User: What surface does this nanobody cover on its target, a DinB family protein from the Bacteroidota/Chlorobiota group?
Target: MLSTRLFRELYHHMEWADAEVWRAISQTAEAEGDQALHDKLYHTHATQRVFLQLWSGESIDRYDPSRFSSLKEIYEWVQSYHDNATQFLSSLNDADLDNPLLIPWSRMFERALGKPPEPTTLGETLFQVANHTTYHRGQINSRLRELGGEPPLVDYIAWIWGGRPEPVWKSY
Starting nanobody: QVQLQESGGGLVQPGGSLRLSCAASGSSLGRLRMGWYRQPPGKQREWVATIYSEDYTLYADSVKGRFAISRDNAKNTVYLQMNDLKPEDTAVYYCNAWKNYKRSWGQGTQVTVSS

Backbone model:
């Protein structure tokens, strides 16, 4: 049985980890010109946002990797996501987590799956966003190191050991 | 801020019908994601039905085929048509709506199904 308390913790860590990684990106001179890093940052944060929009009934953004011309624009976009996600989670009850969820883009995966997608719940997709972000953050940190940057230690357990620090969003 | 007002509850015999209404009011309302929950006596609130801004609908298994959620675009009003009512449908029914990443609830309307 999933709980909204667990998801508030996971999303609190996710915000802190995102902020730490963005700080490292801002300190890496070669990051701005790197298309691979740009695309992965856009993909990661676009996925966060479209699920939040789906859950809350807001208009769902079109996927468009060319939408932003600079990392600063993506950075500013990301901060509003975390504020809105926190507000959304504060309105959830544990009973909501088992609600079925219609994901409009899931049919695009039928060929890769070899069958129609199985149904999913709100709670499963909350976990998917946290898990998906962690997966791609690993790729982002690997690329950051290749560009001469210093990826931060952002493991969930390290956040706990460090006293669950609050995220720090500085000017980019 | 969205304000919600439910109406249409009452006492009905098994097999009967009721239509619940939920009127949404507030500034700058568009088409909202809205829905119905219910709280049976002594139990936790449970989901009943959702209508999305695109008018897609989803239903709990316990009410599929008996309940229908719909929207009146001109009045920001959502309806729950409840047919073939059963004693286990007895509950306080709550409307909810999402706007700007926040959920609002109505005060509830009582539905009692008793012979």
């Amino acid at each position: 049985m999933l709980s909204t308390r667990l998801f508030r913790e996971l999303y609190h860590h996710m915000e802190w980890a995102d902020a730490e990684v963005w700080r490292a990106i801002s300190q890496t001179a070669e990051a701005e010109g790197d298309q691979a890093l740009h695309d992965k940052l856009y993909h990661t944060h676009a996925t966060q946002r479209v699920f939040l929009q789906l859950w809350s009934g807001e208009s769902i953004d079109r996927y468009d990797p060319s939408r932003f011309s600079s990392l600063k624009e993506i950075y500013e976009w990301v901060q509003s996501y975390h504020d809105n996600a926190t507000q959304f989670l504060s309105s959830l009850n544990d009973a909501d987590l088992d609600n079925p969820l219609l994901i409009p883009w899931s049919r695009m995966f039928e060929r890769a799956l070899g069958k129609p997608p199985e149904p999913t719940t709100l709670g499963e997709t909350l976990f998917q966003v946290a898990n998906h972000t962690t997966y791609h953050r690993g790729q982002i940190n690997s690329r950051l190191r290749e560009l001469g940057g210093e990826p931060p230690l952002v493991d969930y357990i390290a956040w706990i050991w460090g006293g669950r620090p609050e995220p720090v969003w500085k000017s980019y | 801020q969205v304000q919600l007002q439910e109406s249409g509850g009452g006492l009905v015999q098994p097999g009967g019908s009721l239509r619940l209404s939920c009127a949404a009011s507030g500034s700058s309302l568009g088409r909202l994601r809205m829905g119905w929950y219910r709280q049976p006596p002594g139990k936790q609130r449970e989901w009943v039905a959702t209508i999305y801004s695109e008018d897609y609908t989803l239903y709990a298994d316990s009410v599929k085929g008996r309940f229908a959620i719909s929207r009146d675009n001109a009045k920001n009003t959502v309806y729950l048509q409840m047919n073939d009512l059963k004693p286990e449908d007895t509950a306080v029914y709550y409307c909810n709506a999402w706007k700007n990443y926040k959920r609002s609830w109505g005060q509830g309307t009582q539905v009692t199904v008793s012979s």

Reply: It covers a helix end and loop at target L52 to S59, and a second stretch of helix and loop from N84 to L102. Numbering runs sequentially along each chain, without an antibody scheme. All structures and binding effects here are model predictions, so experiments might show something different.

User: Binder Y52, in CDR2, grazes target L54 and L101. What does Y52→K do?

Reply: Predicted affinity is much lower, and the design has no reliable placement on the target. A charge may be unwelcome beside those leucines. The starting sequence remains the working design.

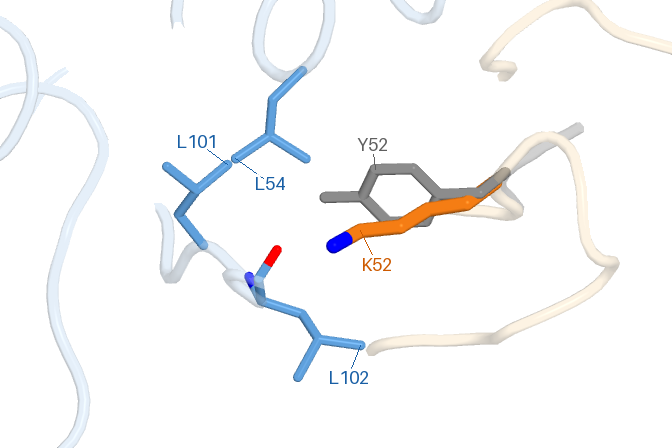
Y52→K overlaid on the starting pose near target L54, L101 and L102, with the old side chain gray, the new one orange and target residues blue. In every panel, a dashed line is a polar contact in that particular model; the description keeps to bonds found in a majority of the models.

User: In CDR3, Y101 lies against target L52, S56, E58 and N84, and shares a backbone hydrogen bond with F88. What about Y101→T?

Reply: This gives far lower predicted affinity, with no dependable pose. Threonine is probably too short to reach across both target stretches as the ring does. Y101 stays.

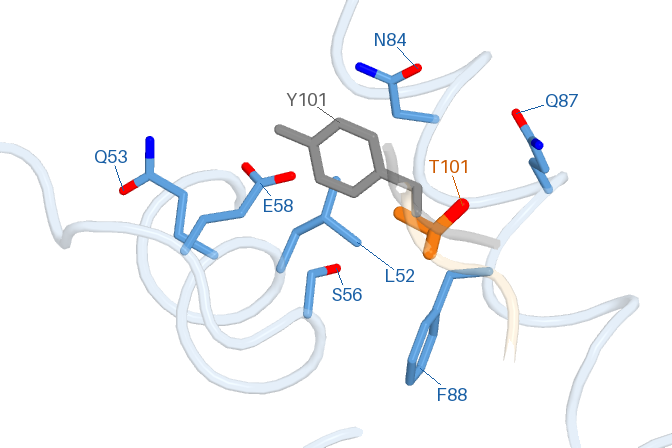
Y101→T among target L52, S56, E58, N84 and F88.

User: Back at binder Y52, with its light touch on target L54 and L101, how does Y52→M fare?

Reply: Predicted affinity is about the same, so the working design keeps tyrosine. Methionine brushes target L54 and G57. The ring appears dispensable, which suggests that lysine's trouble is its charge.

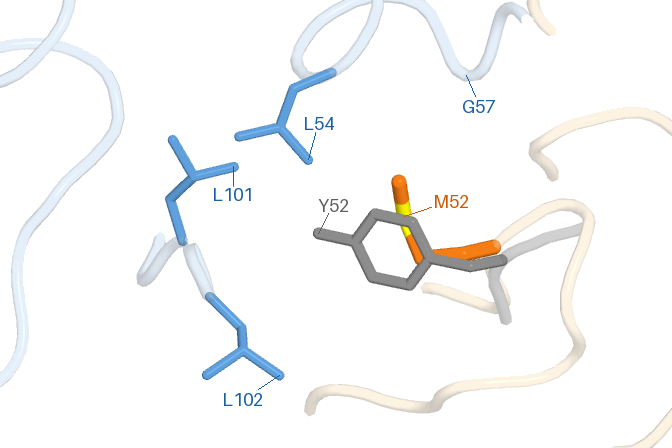
Y52→M beside target L54, G57, L101 and L102.

User: CDR3's R103 hydrogen-bonds with target S91 and forms a salt bridge with D96. What happens with R103→K?

Reply: Predicted affinity is far lower, and no trustworthy pose emerges. Lysine keeps the charge, but probably cannot match the reach of arginine's flat guanidinium group, which donates several hydrogen bonds at once. R103 stays.

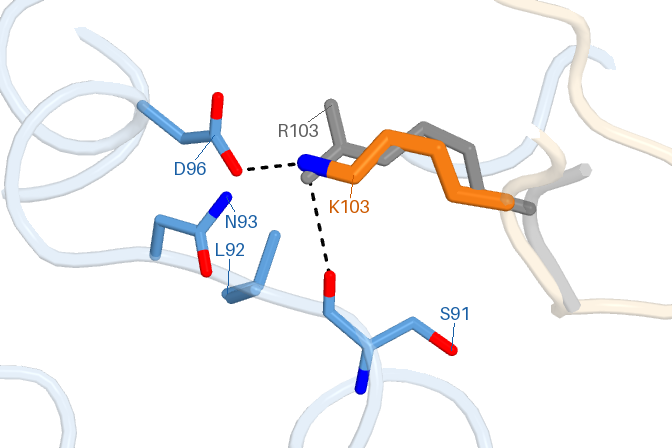
R103→K near target S91, L92, N93 and D96.

User: S53, in CDR2, only skims target G57. And S53→R?

Reply: Predicted affinity is higher, and this becomes the working design. Arginine makes light contact with target G57, E58 and S59. Its length probably helps it reach along the loop, and its charge may suit the acidic E58, although no salt bridge appears.

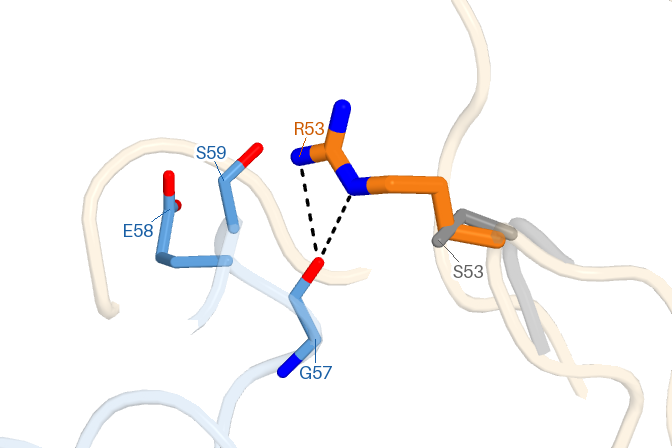
S53→R alongside target G57, E58 and S59.

User: Consider Y52→H/R53→K/R103→K. Binder Y52 grazes target L54 and L101, R53 brushes G57 to S59, and R103 bonds with S91 and D96.

Reply: The combination has much lower predicted affinity and no credible pose, so it is dropped. R103→K does similar harm alone and could account for this, leaving the other two replacements unjudged.

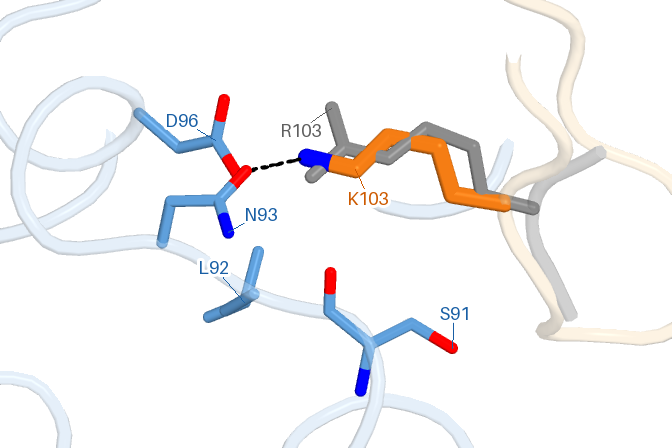
R103→K, from the combined design, near target S91, N93 and D96.

User: In CDR1, R33 hydrogen-bonds to the backbone of target W55 and rests on G57. What comes of R33→L?

Reply: The result is higher predicted affinity, and L33 joins the working design. Leucine gives up the hydrogen bond and sits against target S56 and G57. Glycine leaves the backbone exposed, and a compact nonpolar side chain may cover it without the cost of shielding a charge from water.

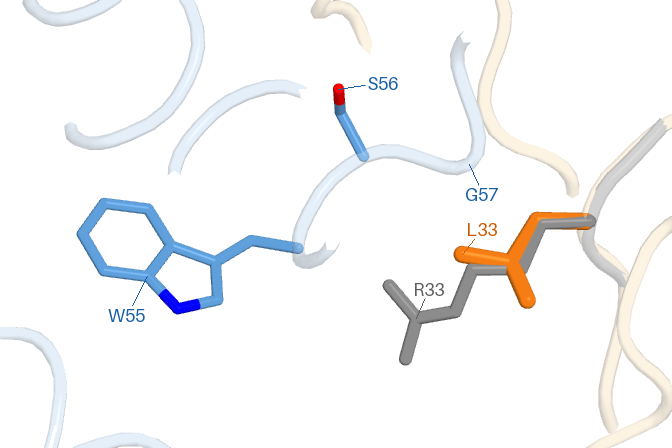
R33→L next to target W55, S56 and G57.

User: CDR3's K102 leans on target Q87. Does K102→R change anything?

Reply: Predicted affinity is essentially unchanged, and lysine stays. Arginine keeps the contact and adds a hydrogen bond to target Q87, which perhaps only displaces an equivalent bond to water.

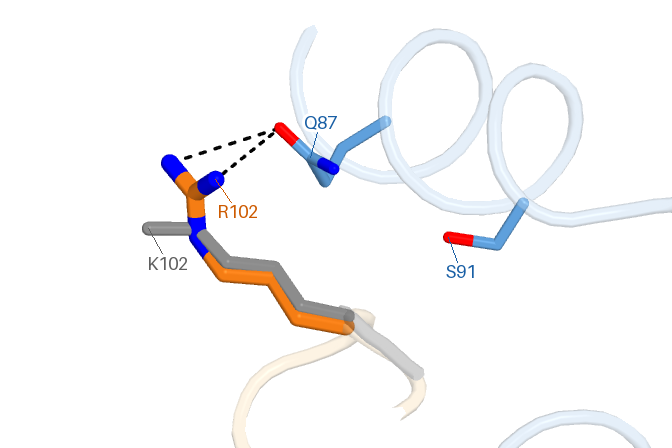
K102→R beside target Q87 and S91.

User: Binder L33 sits against target S56 and G57. How about L33→I?

Reply: Predicted affinity is lower, so leucine is kept. Isoleucine meets the same two target residues, so the contacts alone do not explain the loss. Branching closer to the backbone may make it a poorer fit.

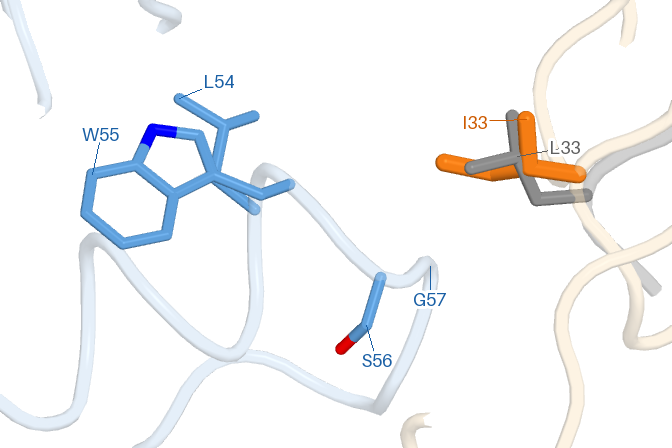
L33→I near target L54, W55, S56 and G57.

User: And L33→V, at that same contact with target S56 and G57?

Reply: Here too predicted affinity is lower, and L33 stays. Valine reaches target G57 but loses S56. It is shorter and branches early like isoleucine, suggesting that shape matters here as well as nonpolar character.

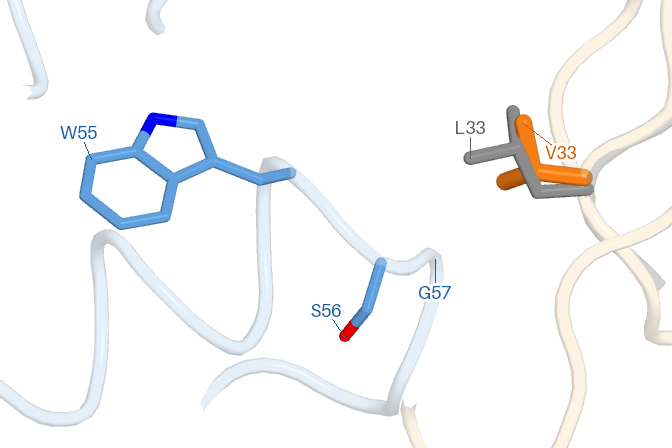
L33→V near target W55, S56 and G57.

User: What about R53→I/W98→T/Y101→N? In the working design, R53 now hydrogen-bonds to target S59 and the G57 backbone. CDR3's W98 lies on target S56, F88, S91 and L92, while binder Y101 contacts L52, S56, E58, N84 and F88.

Reply: Predicted affinity is much lower, with no reliable pose, and none of these is kept. Losing two large rings and arginine's hydrogen-bond donors plausibly strips away much of the interface, but their shares cannot be separated.

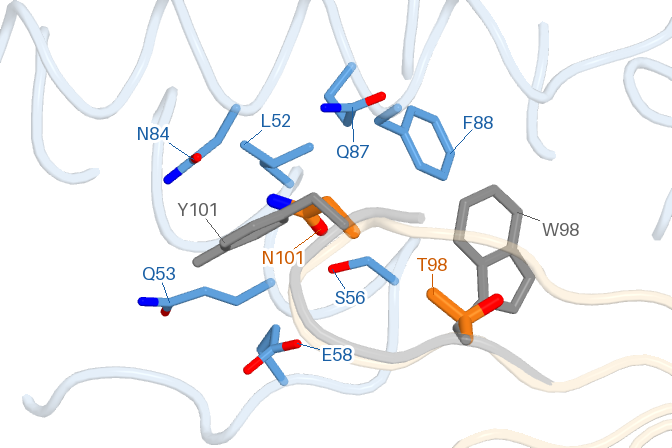
Y101→N/W98→T overlaid on the working design's pose near target L52, S56, N84 and F88.

User: Binder R103 touches and hydrogen-bonds with target S91, and pairs with D96. What does R103→I give?

Reply: It gives far lower predicted affinity and an uncertain placement. Isoleucine has neither a charge nor side-chain donors, so it probably leaves target D96 without this partner. Arginine stays.

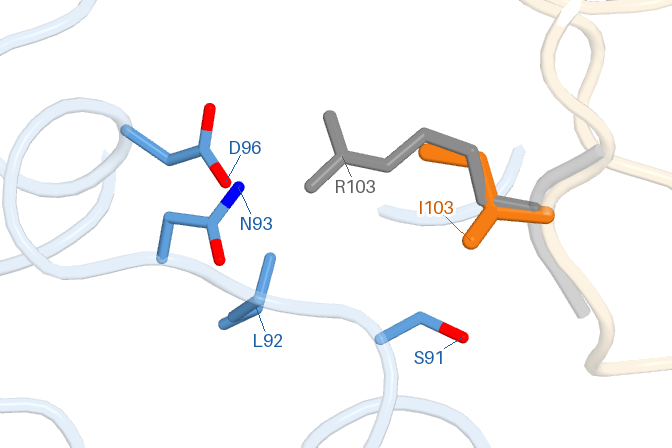
R103→I overlaid on the working design's pose near target S91 and D96.

User: Y56, in CDR2, rests on target L102. How does Y56→L compare?

Reply: Predicted affinity is much the same, and the working design keeps tyrosine. Leucine makes only slight contact with target L102, so close packing here seems to contribute little.

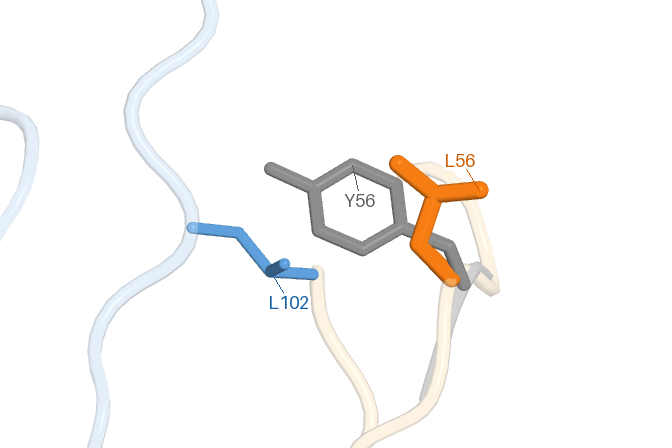
Y56→L beside target L102.

User: What about R103→D, at the binder position that bonds with target S91 and D96?

Reply: Predicted affinity is far lower. The binder adopts a different pose, where the aspartate forms a salt bridge with target R107. Repulsion from target D96 may disfavor the original arrangement, and the new pairing evidently does not compensate. R103 is retained.

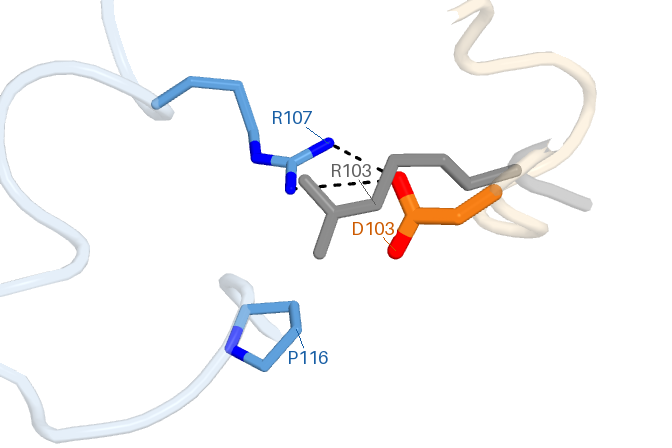
R103→D near target R107 and P116, with the earlier binder overlaid on the variant's pose.

User: Binder Y101 spans target L52, S56, E58 and N84, with its backbone bonded to F88. And Y101→P?

Reply: Much lower predicted affinity follows, without a dependable pose, so tyrosine stays. Like threonine, proline probably cannot fill the aromatic ring's space. It also constrains the backbone and lacks an amide hydrogen, which may disturb the loop.

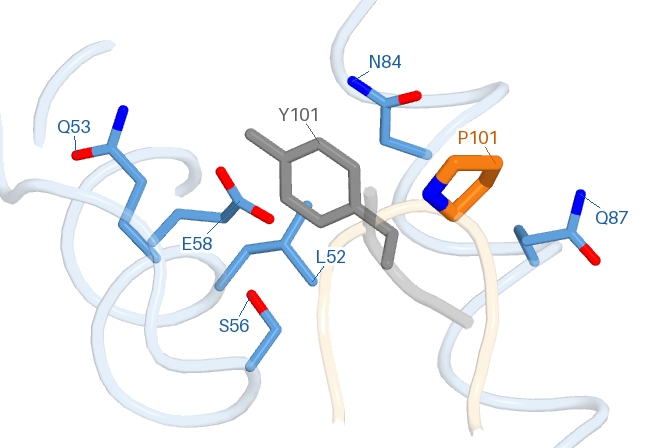
Y101→P overlaid on the working design's pose near target L52, S56, E58 and N84.

User: Take Y52→N/Y56→N/K102→R. Binder Y52 now grazes target L101 and L102, binder Y56 rests on target L102, and binder K102 leans on Q87.

Reply: Predicted affinity is higher, and all three enter the working design. Binder N52 has no persistent target contact, N56 still meets target L102, and R102 brushes Q87 and S91. The backbone of binder R103 loses its hydrogen bond to target S91. These contacts do not explain the gain. K102→R alone is neutral, which hints at the CDR2 replacements, but neither is isolated.

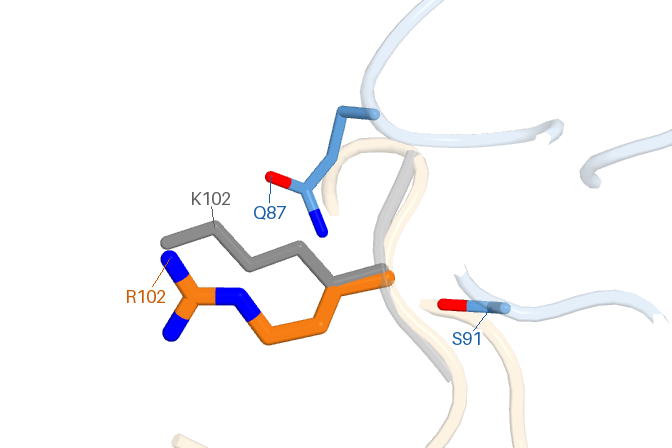
K102→R, from the combined design, beside target Q87 and S91.

User: Binder N56 lies against target L102. What does N56→H do?

Reply: Predicted affinity holds about level, and asparagine stays. Histidine also lies against target L102, consistent with a tolerant position.

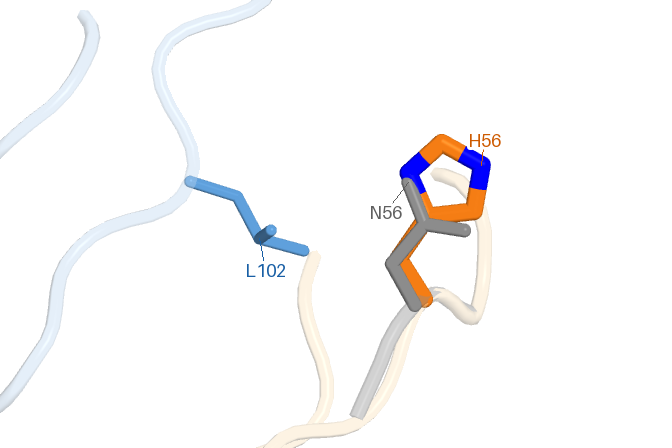
N56→H beside target L102.

User: Binder R102 brushes target Q87 and S91. What happens on reverting it, R102→K?

Reply: There is no appreciable change in predicted affinity, so R102 remains. Lysine settles against target Q87, and the backbone of binder R103 regains its hydrogen bond to S91. Neither that bond nor the choice between these two basic residues seems decisive.

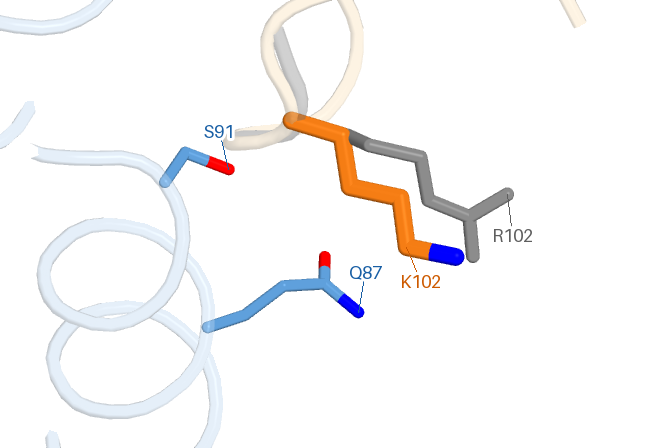
R102→K beside target Q87 and S91.

User: Which design comes out best overall?

Reply: The one carrying R33→L/Y52→N/S53→R/Y56→N/K102→R. Its predicted affinity is much higher than the starting nanobody's, and its interface is modelled with confidence.
Final sequence: QVQLQESGGGLVQPGGSLRLSCAASGSSLGRLLMGWYRQPPGKQREWVATINREDNTLYADSVKGRFAISRDNAKNTVYLQMNDLKPEDTAVYYCNAWKNYRRSWGQGTQVTVSS

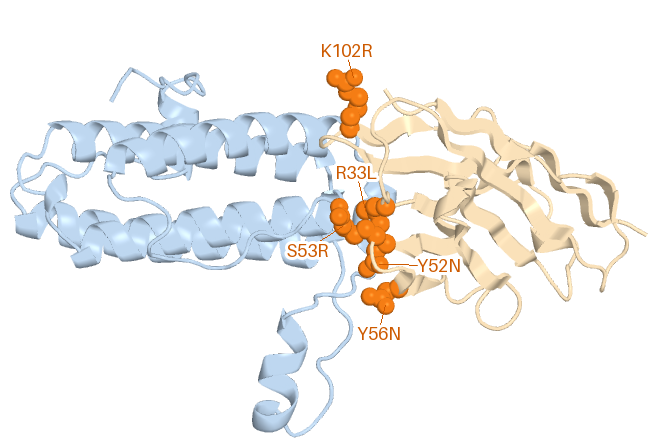
The whole final complex, with the target pale blue, the binder pale orange and side chains that differ from the start as orange spheres.

User: What does this target want from a binder?

Reply: The predictions favor two CDR3 anchors: arginine at 103, paired with target D96, and tyrosine at 101, spanning target L52, S56, E58 and N84. Along the target loop, they favor leucine at binder 33, against S56 and G57, and arginine at binder 53, hydrogen-bonded to G57 and S59.

Other contacts look supportive, though none is tested alone. Binder W98 covers target S56, F88, S91 and L92, and binder N100 bonds through its backbone to E58. In the framework, Y37 hydrogen-bonds to target D96 and N99, and W47 lies on N99 and P100. Binder L58 covers target P100 to L102.

Binder positions 52, 56 and 102 allow more freedom, with asparagine at the first two in the best design and either lysine or arginine suiting the third. The predictions argue against lysine at binder 52, early-branching side chains at 33, small residues at 101, and giving up arginine at 103, even for another positive charge.